Interviewer: A patch of mostly helical protein surface offers a binder greasy side chains in the middle and charged ones around them. How does a small nanobody cover the grease without wasting the charges? The target is MMS19 nucleotide excision repair protein, from Cunninghamellaceae, possibly only one domain of it.
Target sequence: MATTEAPEVIADNVQSLIPALLKLLEPEEKNAMNVRIATLKCLAQFPSSVSRDVLLPYAVYVTKQLGRTLDDKKRLVRKEAVDCRGKWFTITA
Starting nanobody sequence: QVQLQESGGGLVQAGGSLRLSCAASGSSSRFPIMGWYRQAPGKQREFVAISIVFPDYEAGSVKGRFTISRDNAKNTVYLQMNSLEPEDTAVYYCNVRVGYRSYWGQGTQVTVSA

Predicted complex (target, then binder):
Amino acid sequence: MATTEAPEVIADNVQSLIPALLKLLEPEEKNAMNVRIATLKCLAQFPSSVSRDVLLPYAVYVTKQLGRTLDDKKRLVRKEAVDCRGKWFTITA
Amino acid sequence: QVQLQESGGGLVQAGGSLRLSCAASGSSSRFPIMGWYRQAPGKQREFVAISIVFPDYEAGSVKGRFTISRDNAKNTVYLQMNSLEPEDTAVYYCNVRVGYRSYWGQGTQVTVSA
């Protein structure tokens, strides 16, 4: 159910989802590693799930904010952040 | 405004199970980020599980014993808690995130007796 509806949920909620997901990644939130990974995996699905026109207004902001996560203390989080930023760069490239 | 209604807490013997529910309602019709946190007496609130649009995750200390799930038609998130231990005793809080805002339920007490 949830996975088959993911593109619509993302598209309908982009304005509220992007800030919420980026907030989960802020170091001040002190979220667990697996929460930070889930957040990055979710953000990484946006470029393939939602049209470029919908995401374009957010792309520079998202890629800039993800830059902070490249310095995450956990290797697995840093790997996910690189993968996620790479996918989002396709929006602005 | 977002309203959260938690239920399912109570007293249970060690090894038992409980299922918590949290129904979300308000100005938003969808709540793609929902989760559970808990706070034991004298401790800081800690993460238990989160359901984000795609993958669901549970904290390592409860992984394998607790499972988060959701029913999007009812805007409801569940926490199935199995093999409960006295250390799981806490107030469990539902959390919903919309934009920059985070909304919290009133909490439901879970007490696990030895």

Designer: First, a caution: nothing here was measured at the bench; the structures and the binding effects alike are computational predictions. Residues are counted straight along each chain, not by an antibody scheme. "The parent" always means the best design so far, and each variant is compared with it.

In the starting model, the binder's first loop places Ile33 on the target's Leu17, Ala20 and Leu21, while Arg30 forms a salt bridge with Asp12. In the second loop, Ile50 covers Leu24 and Val35, Ile52 covers Ala38, Thr39 and Cys42, and Val53 and Phe54 both reach Ala6. In the third, Arg97 pairs with Glu29, and the backbone of Gly99 hydrogen-bonds to that of Ser16 and Ala20.

Interviewer: Take a double variant first. Does arginine 30 to aspartate, together with phenylalanine 54 to serine, compromise recognition of the target?

Designer: Yes, recognition is predicted to be compromised, so the parent stays. Arg30 held the target's Asp12 through opposite charges, and Phe54 lay on Ala6, Ile10, Cys42 and Gln45. The variant's model gives no dependable placement for either new residue. Asp30 would put a negative charge near another negative charge, a plausible reason for the loss, but the two mutations can't be separated.

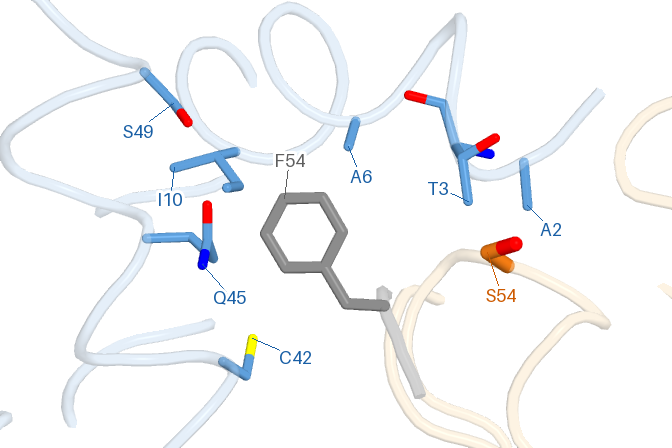
Phenylalanine 54 to serine, laid onto the earlier design's pose, with the old side chain in gray, the new one in orange and the target's Ala6, Ile10, Cys42 and Gln45 among the residues in blue. Only one of the repeated predictions is pictured each time, with dashes for its possible hydrogen bonds; the text follows the consensus of the predictions, so the two can differ.

Interviewer: Estimate whether isoleucine 50 to valine, phenylalanine 54 to tryptophan and glycine 99 to alanine, made together, improve, impair or maintain binding.

Designer: They likely impair it, and the parent is kept. Ile50 sat on the target's Leu24 and Val35, Phe54 on the Ala6 and Cys42 region, and Gly99 used its backbone to bond with Ser16 and Ala20. With all three changed, the predicted complex has no reliable arrangement. Tryptophan is bulkier than phenylalanine and may not fit, but any of the three could be at fault.

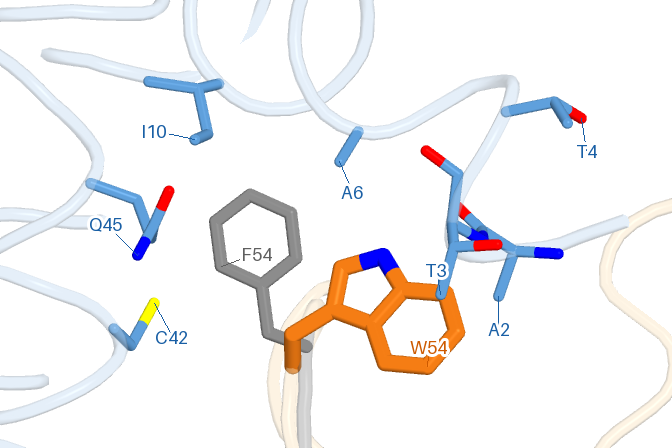
Phenylalanine 54 to tryptophan, laid onto the earlier design's pose, near the target's Ala6, Ile10, Cys42 and Gln45.

Interviewer: Would you expect valine 53 to tyrosine, paired with phenylalanine 54 to leucine, to destabilise the binder–target complex?

Designer: Yes, the complex is likely destabilised, and the parent carries on. Val53 is a compact side chain against the target's Ala6, Val9 and Leu17, next to Phe54. The model can't settle where the replacements go. Tyrosine is much larger than valine and brings a polar hydroxyl to a greasy spot, which may be the trouble, though leucine 54 shares the suspicion.

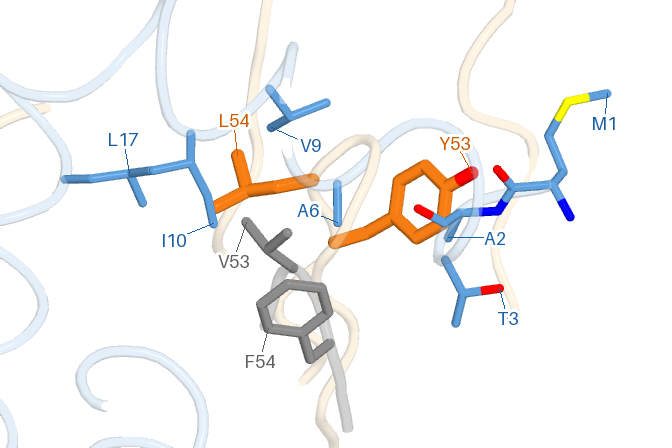
Valine 53 to tyrosine and phenylalanine 54 to leucine, laid onto the earlier design's pose, near the target's Ala6, Val9, Ile10 and Leu17.

Interviewer: Is the interaction with the target likely to be reinforced by valine 53 to phenylalanine with arginine 97 to serine?

Designer: No, it is likely undermined, and the parent remains. Phenylalanine keeps position 53 greasy but makes it far bigger. Arg97, in the third loop, lay on the target's Leu24 and paired with Glu29; serine is short and uncharged, so it can't replace that pairing. The loss of charge is a reasonable suspect, but the prediction yields no firm pose and doesn't divide the blame.

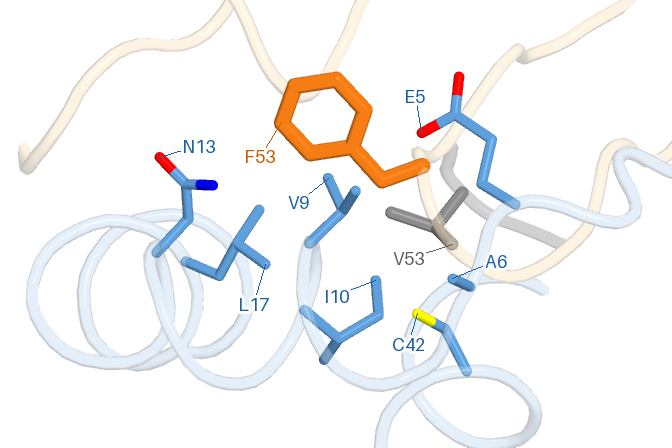
Valine 53 to phenylalanine near the target's Ala6, Val9, Leu17 and Cys42.

Interviewer: Does aspartate 56 to leucine, with tyrosine 100 to glutamate, compromise recognition of the target?

Designer: No, recognition is predicted to improve, and this variant becomes the parent. The contacts don't clearly say why. Residue 56 has no steady partner on the target before or after, and residue 100 goes from lying on Pro19 to just grazing it. Elsewhere, the binder's Tyr57 gains contact with Cys42 and a hydrogen bond to Gln45, and Ala59 reaches Asn34, while Phe54 leaves Gln45. Neither mutation can claim the gain alone.

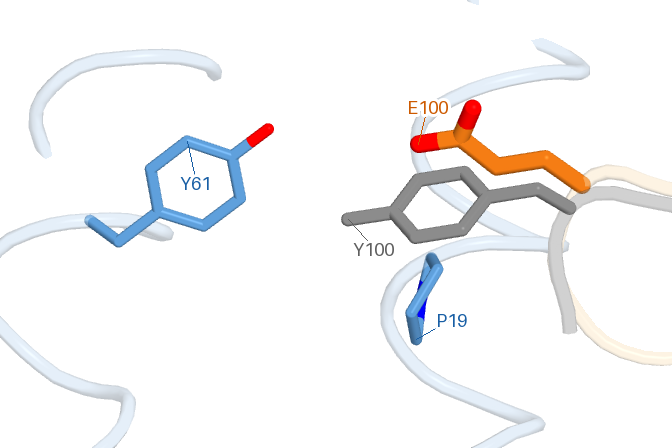
Tyrosine 100 to glutamate near the target's Pro19 and Tyr61.

Interviewer: Estimate whether proline 55 to valine improves, impairs or maintains binding to this new parent.

Designer: It likely impairs binding, so the parent is unchanged. Pro55, in the second loop, rests on the target's Gln45. With valine there, the model no longer finds a trustworthy pose, so there are no new contacts to read. Valine lacks proline's rigid ring, and a looser loop is one possible reason.

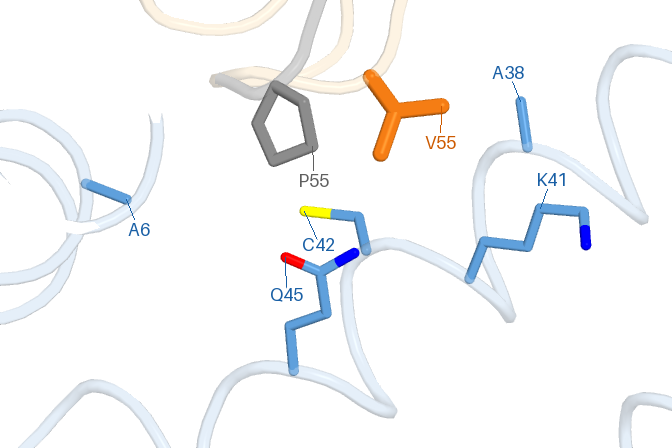
Proline 55 to valine near the target's Ala38, Lys41, Cys42 and Gln45.

Interviewer: Would you expect arginine 30 to serine, tyrosine 57 to isoleucine and arginine 97 to valine, all at once, to destabilise the complex?

Designer: Yes, the complex is likely destabilised, by a wide margin, and the parent holds. Arg30 now lies on the target's Val9. Tyr57 covers Ala38, Lys41 and Cys42 and hydrogen-bonds to Gln45, while Arg97 still pairs with Glu29. The new side chains have no convincing placement. None of them can supply a positive charge for Glu29, which probably hurts, but this is a triple change and the shares are unknown.

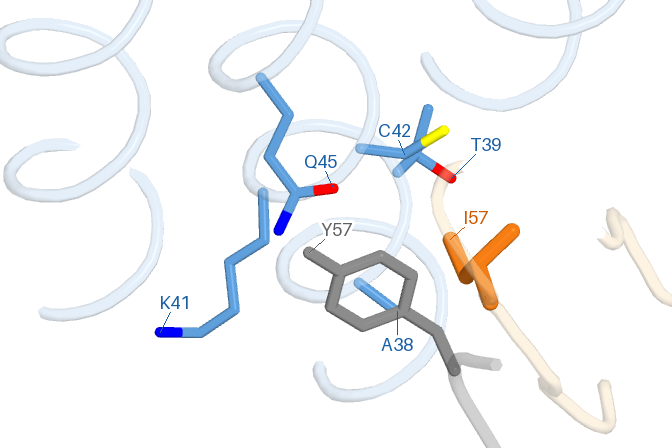
Tyrosine 57 to isoleucine near the target's Ala38, Lys41, Cys42 and Gln45.

Interviewer: Is the interaction with the target likely to be reinforced by phenylalanine 54 to asparagine and glycine 99 to alanine?

Designer: No, it is likely undermined, and heavily; the parent stays in place. In this parent, Phe54 has moved onto the target's Glu5, and the backbone of Gly99 bonds with that of Ala20. The altered pair leaves the predicted interface unresolved. Even alanine's small methyl group may crowd a spot where backbones meet, though asparagine 54 could equally be responsible.

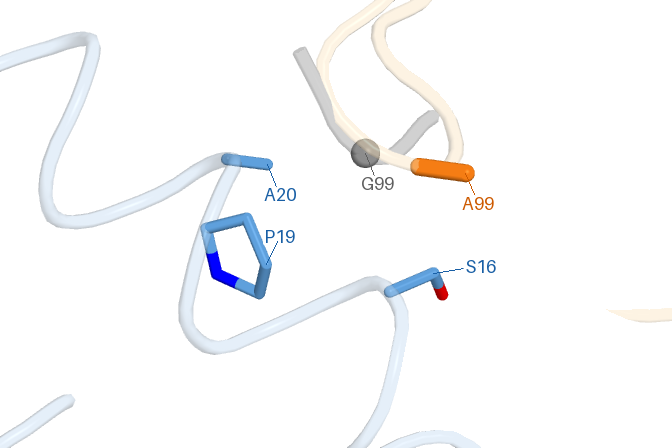
Glycine 99 to alanine, laid onto the earlier design's pose, near the target's Ser16, Pro19 and Ala20.

Interviewer: Does arginine 30 to leucine, combined with isoleucine 33 to tyrosine, compromise recognition?

Designer: Yes, recognition is predicted to be strongly compromised, and the parent is retained. Ile33 is buried against the target's Leu17, Ala20, Leu21 and Leu24, and Arg30 touches Val9. No credible pose emerges for the pair. Tyrosine is larger and more polar than isoleucine, a poor match for a leucine-lined pocket, but leucine 30 also removes a charge, so the cause stays open.

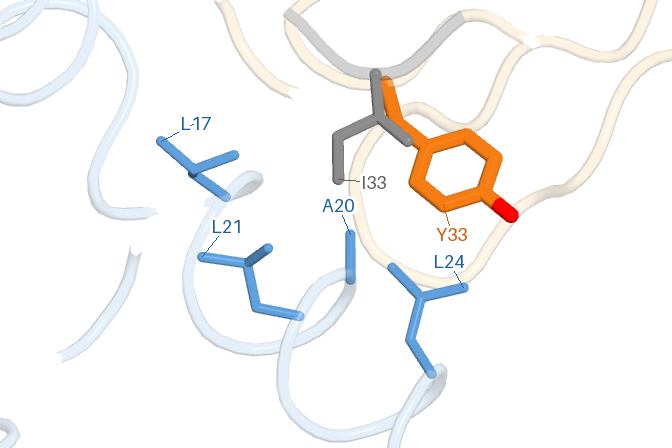
Isoleucine 33 to tyrosine, laid onto the earlier design's pose, near the target's Leu17, Ala20, Leu21 and Leu24.

Interviewer: Estimate whether isoleucine 50 to valine, phenylalanine 54 to methionine and glycine 99 to aspartate improve, impair or maintain binding as a set.

Designer: They likely impair it badly, leaving the parent as it was. Ile50 touches the target's Leu24 and Val35, Phe54 touches Glu5, and Gly99 makes its backbone bond with Ala20. The model is unsure of the whole arrangement once they change. Aspartate brings both bulk and charge where glycine had no side chain, a likely burden, but not one shown in isolation.

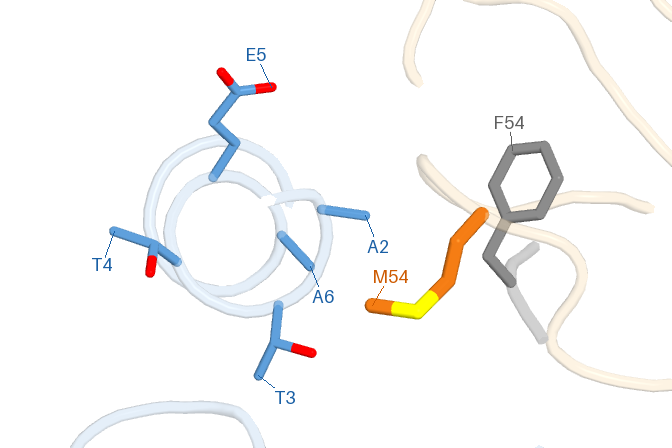
Phenylalanine 54 to methionine near the target's Thr4, Glu5 and Ala6.

Interviewer: Now phenylalanine 54 to serine by itself. Would you expect it to destabilise the binder–target complex?

Designer: No, the complex is likely stabilised, by a large margin, and this variant is the new parent. Phe54 was lying on the target's Glu5; Ser54 sits on Ala6 instead. The binder's Tyr57 loses its hydrogen bond to Gln45, yet the design still ranks far higher. A small polar residue may suit this spot better than a greasy ring beside an acid. With only one mutation, the credit is clear, at least in this parent.

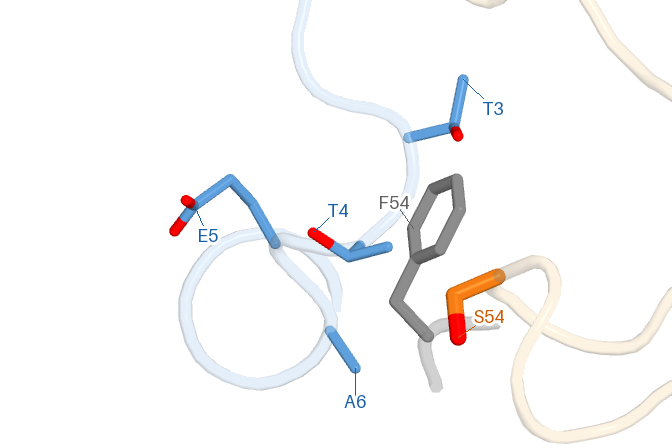
Phenylalanine 54 to serine near the target's Thr4, Glu5 and Ala6.

Interviewer: Is the interaction likely to be reinforced by tyrosine 57 to threonine?

Designer: No, it is likely undermined, so the parent is not replaced. Tyr57 lies across the target's Lys41 and Cys42, whereas Thr57 touches only Ala38. The backbone of Gly99 gains a bond with that of Ser16, but that doesn't rescue the ranking. The simplest reading is that threonine, being smaller, covers less of the target than the tyrosine ring.

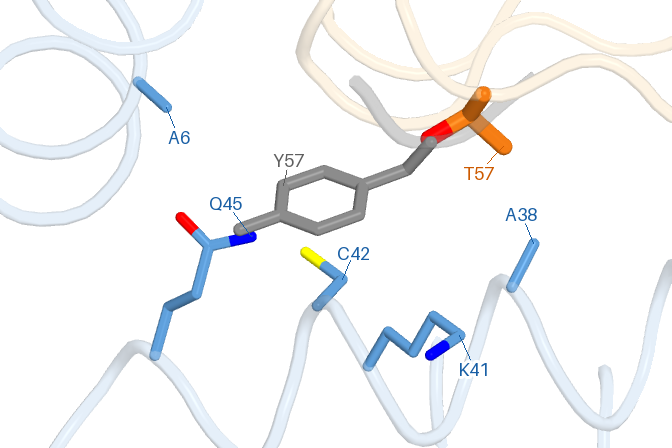
Tyrosine 57 to threonine near the target's Ala38, Lys41, Cys42 and Gln45.

Interviewer: Proline 55 to valine comes up again, now with serine at 54. Does it compromise recognition of the target?

Designer: Yes, recognition is predicted to be strongly compromised, and the parent survives. The contacts alone would suggest otherwise. Pro55 only grazes the target's Thr4, while Val55 lies on Ala38, Lys41 and Cys42. Phe47 also gains Ala32, and Tyr57 gains Asn34 and Ile37. Against that, Pro32 loses Val9, Tyr57 loses Cys42 and Ala59 loses Asn34. These exchanges don't explain so large a drop.

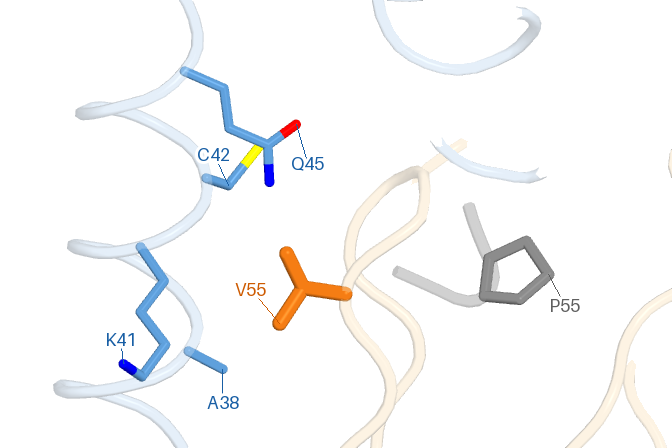
Proline 55 to valine, with the old binder laid onto the new pose, near the target's Ala38, Lys41, Cys42 and Gln45.

Interviewer: Estimate whether isoleucine 50 to threonine with isoleucine 52 to alanine improves, impairs or maintains binding.

Designer: It likely impairs binding severely, and the parent keeps its place. Ile50 lies on the target's Val35, and Ile52 on Ala38, Thr39 and Cys42. The modelled interface loses its definition when both change. Threonine is more polar than isoleucine and alanine is much smaller, so the pair probably gives up greasy contact, in proportions we can't assign.

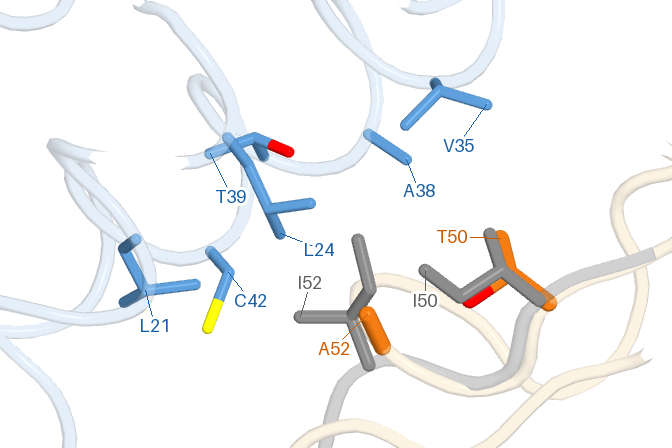
Isoleucine 50 to threonine and isoleucine 52 to alanine, laid onto the earlier design's pose, near the target's Leu24, Val35, Ala38 and Cys42.

Interviewer: Would you expect isoleucine 52 to tyrosine, valine 53 to arginine and serine 54 to tryptophan to destabilise the complex?

Designer: Yes, the complex is likely destabilised, by a large margin, and the parent is untouched. Ile52 covers the target's Ala38, Thr39 and Cys42; Val53 covers Ala6, Val9, Leu17 and Cys42; Ser54 rests on Ala6. The prediction can't place the three larger side chains with any confidence. Arginine's charge seems ill suited to Val53's greasy surroundings, but the added bulk at all three positions may matter as much.

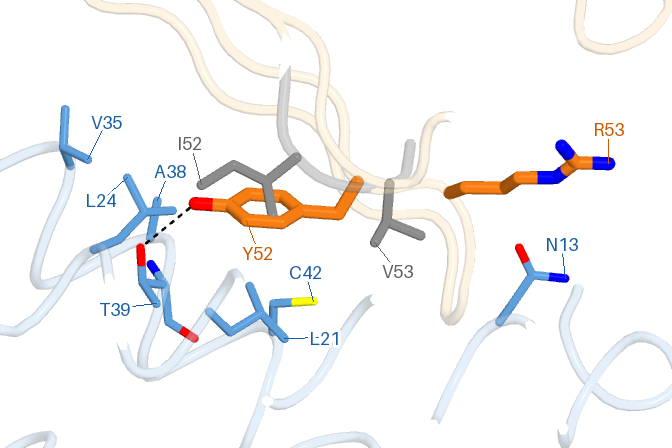
Isoleucine 52 to tyrosine and valine 53 to arginine near the target's Leu24, Val35, Ala38 and Cys42.

Interviewer: Is the interaction likely to be reinforced by alanine 59 to serine plus arginine 97 to threonine?

Designer: No, it is likely undermined, again heavily, and the parent goes forward unchanged. Ala59 sits on the target's Asn34 and Val35, and Arg97 on Leu24 while pairing with Glu29. The variant has no well-defined pose. Threonine has no charge to offer Glu29, which is the likelier problem, although serine 59 isn't cleared.

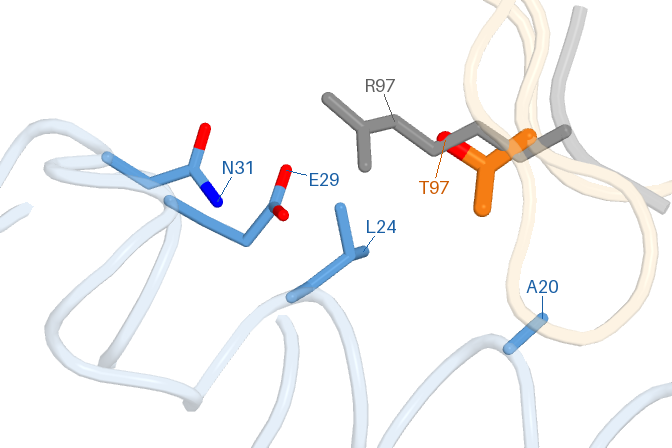
Arginine 97 to threonine near the target's Ala20, Leu24, Glu29 and Asn31.

Interviewer: Does the trio of arginine 30 to lysine, isoleucine 33 to valine and proline 55 to phenylalanine compromise recognition?

Designer: Yes, recognition is predicted to be compromised, so the parent stands. Some contacts look attractive: Lys30 forms a salt bridge with the target's Asp12, which Arg30 lacks in this parent, and Phe55 spreads over Ala38, Lys41, Cys42 and Gln45. But Val33 merely brushes Leu17, Leu21 and Leu24, and Tyr57 gives up Lys41 and Cys42. The shorter valine may grip the leucines less well, though the model doesn't isolate it.

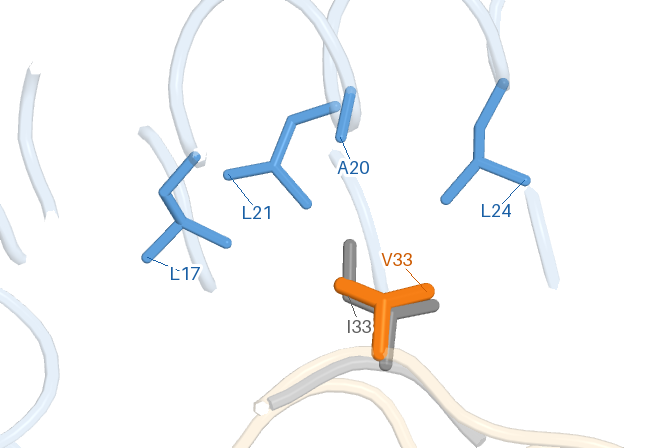
Isoleucine 33 to valine near the target's Leu17, Ala20, Leu21 and Leu24.

Interviewer: Estimate whether serine 28 to threonine, proline 55 to valine and tyrosine 57 to threonine, made together, improve, impair or maintain binding.

Designer: They likely improve it, and the variant becomes the parent. Residue 28 has no steady contact either way. Val55 lies on the target's Ala38, Lys41 and Cys42, and Thr57 moves from Lys41 and Cys42 to Asn34. The backbone of Glu58 gains a hydrogen bond to Asn34, Phe47 reaches Ala32 and Glu100 settles on Pro19. Ile33 loses Leu21, and Ala59 loses Asn34 and Val35. Valine 55 and threonine 57 each do worse alone in the previous parent, so the benefit seems to depend on the combination. Perhaps the smaller threonine leaves room for valine; what threonine 28 adds is unknown.

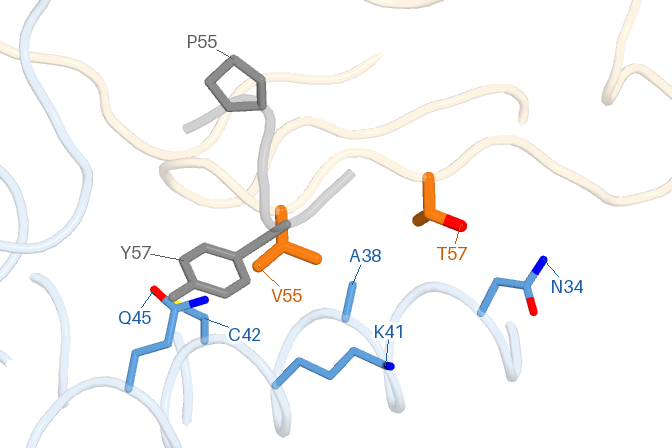
Proline 55 to valine and tyrosine 57 to threonine, with the old binder laid onto the new pose, near the target's Asn34, Ala38, Lys41 and Cys42.

Interviewer: And proline 32 to leucine: would you expect it to destabilise the complex?

Designer: No, complex stability likely stays about the same, so the parent is kept. Pro32 touches the target's Leu17; Leu32 touches Val9, Asn13 and Leu17. Meanwhile the binder's Val53 loses Ala6 and Val9. The gain at one greasy residue may simply be offset by the loss at its neighbour.

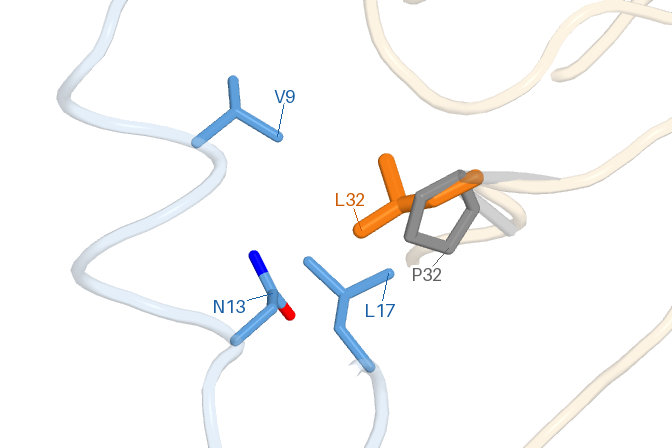
Proline 32 to leucine near the target's Val9, Asn13 and Leu17.

Interviewer: Which design comes out best overall?

Designer: The parent of that last variant. It differs from the start by threonine 28, serine 54, valine 55, leucine 56, threonine 57 and glutamate 100, and it is predicted to be far better than the start, with a confidently modelled interface.
Best design sequence: QVQLQESGGGLVQAGGSLRLSCAASGSTSRFPIMGWYRQAPGKQREFVAISIVSVLTEAGSVKGRFTISRDNAKNTVYLQMNSLEPEDTAVYYCNVRVGERSYWGQGTQVTVSA

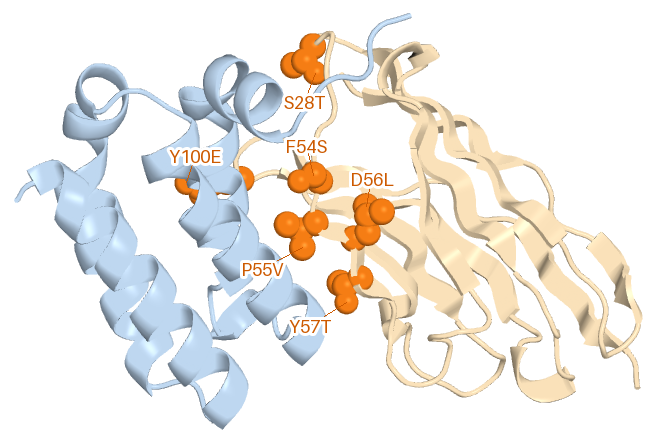
The whole final complex, with the target in pale blue, the binder in pale orange and the side chains that differ from the start as orange spheres.

Interviewer: So what does this target want from a binder?

Designer: The predictions favor a compact greasy core. Ile33 meets the target's Leu17 and Leu24, Ile50 meets Val35, Ile52 meets Ala38 and Cys42, and Val53 meets Ala6, Val9 and Leu17. Every replacement tried at these four loses, whether larger, smaller or more polar, though always alongside other mutations.

Around that core, charge should match. Position 97 wants arginine for Glu29; serine, valine and threonine all fail there, again in company. Arg30 faces Asp12, and no substitute succeeds, but lysine's salt bridge shows that one good contact doesn't guarantee a better prediction. Gly99 is best left without a side chain, as far as paired and triple changes can tell.

At position 54, small and polar is the clearest lesson, since serine alone brings a large predicted gain. It failed earlier beside aspartate 30, so context counts. Positions 55 and 57 should be chosen together: valine with threonine works where each alone does not. Glutamate 100, which lies near Pro19 and Lys23 in the final model, is a sensible choice, but its benefit arrived together with leucine 56. Avoid bulk or charge in the greasy core, avoid losing the positive charge that faces Glu29, and don't judge a mutation by its number of new contacts alone.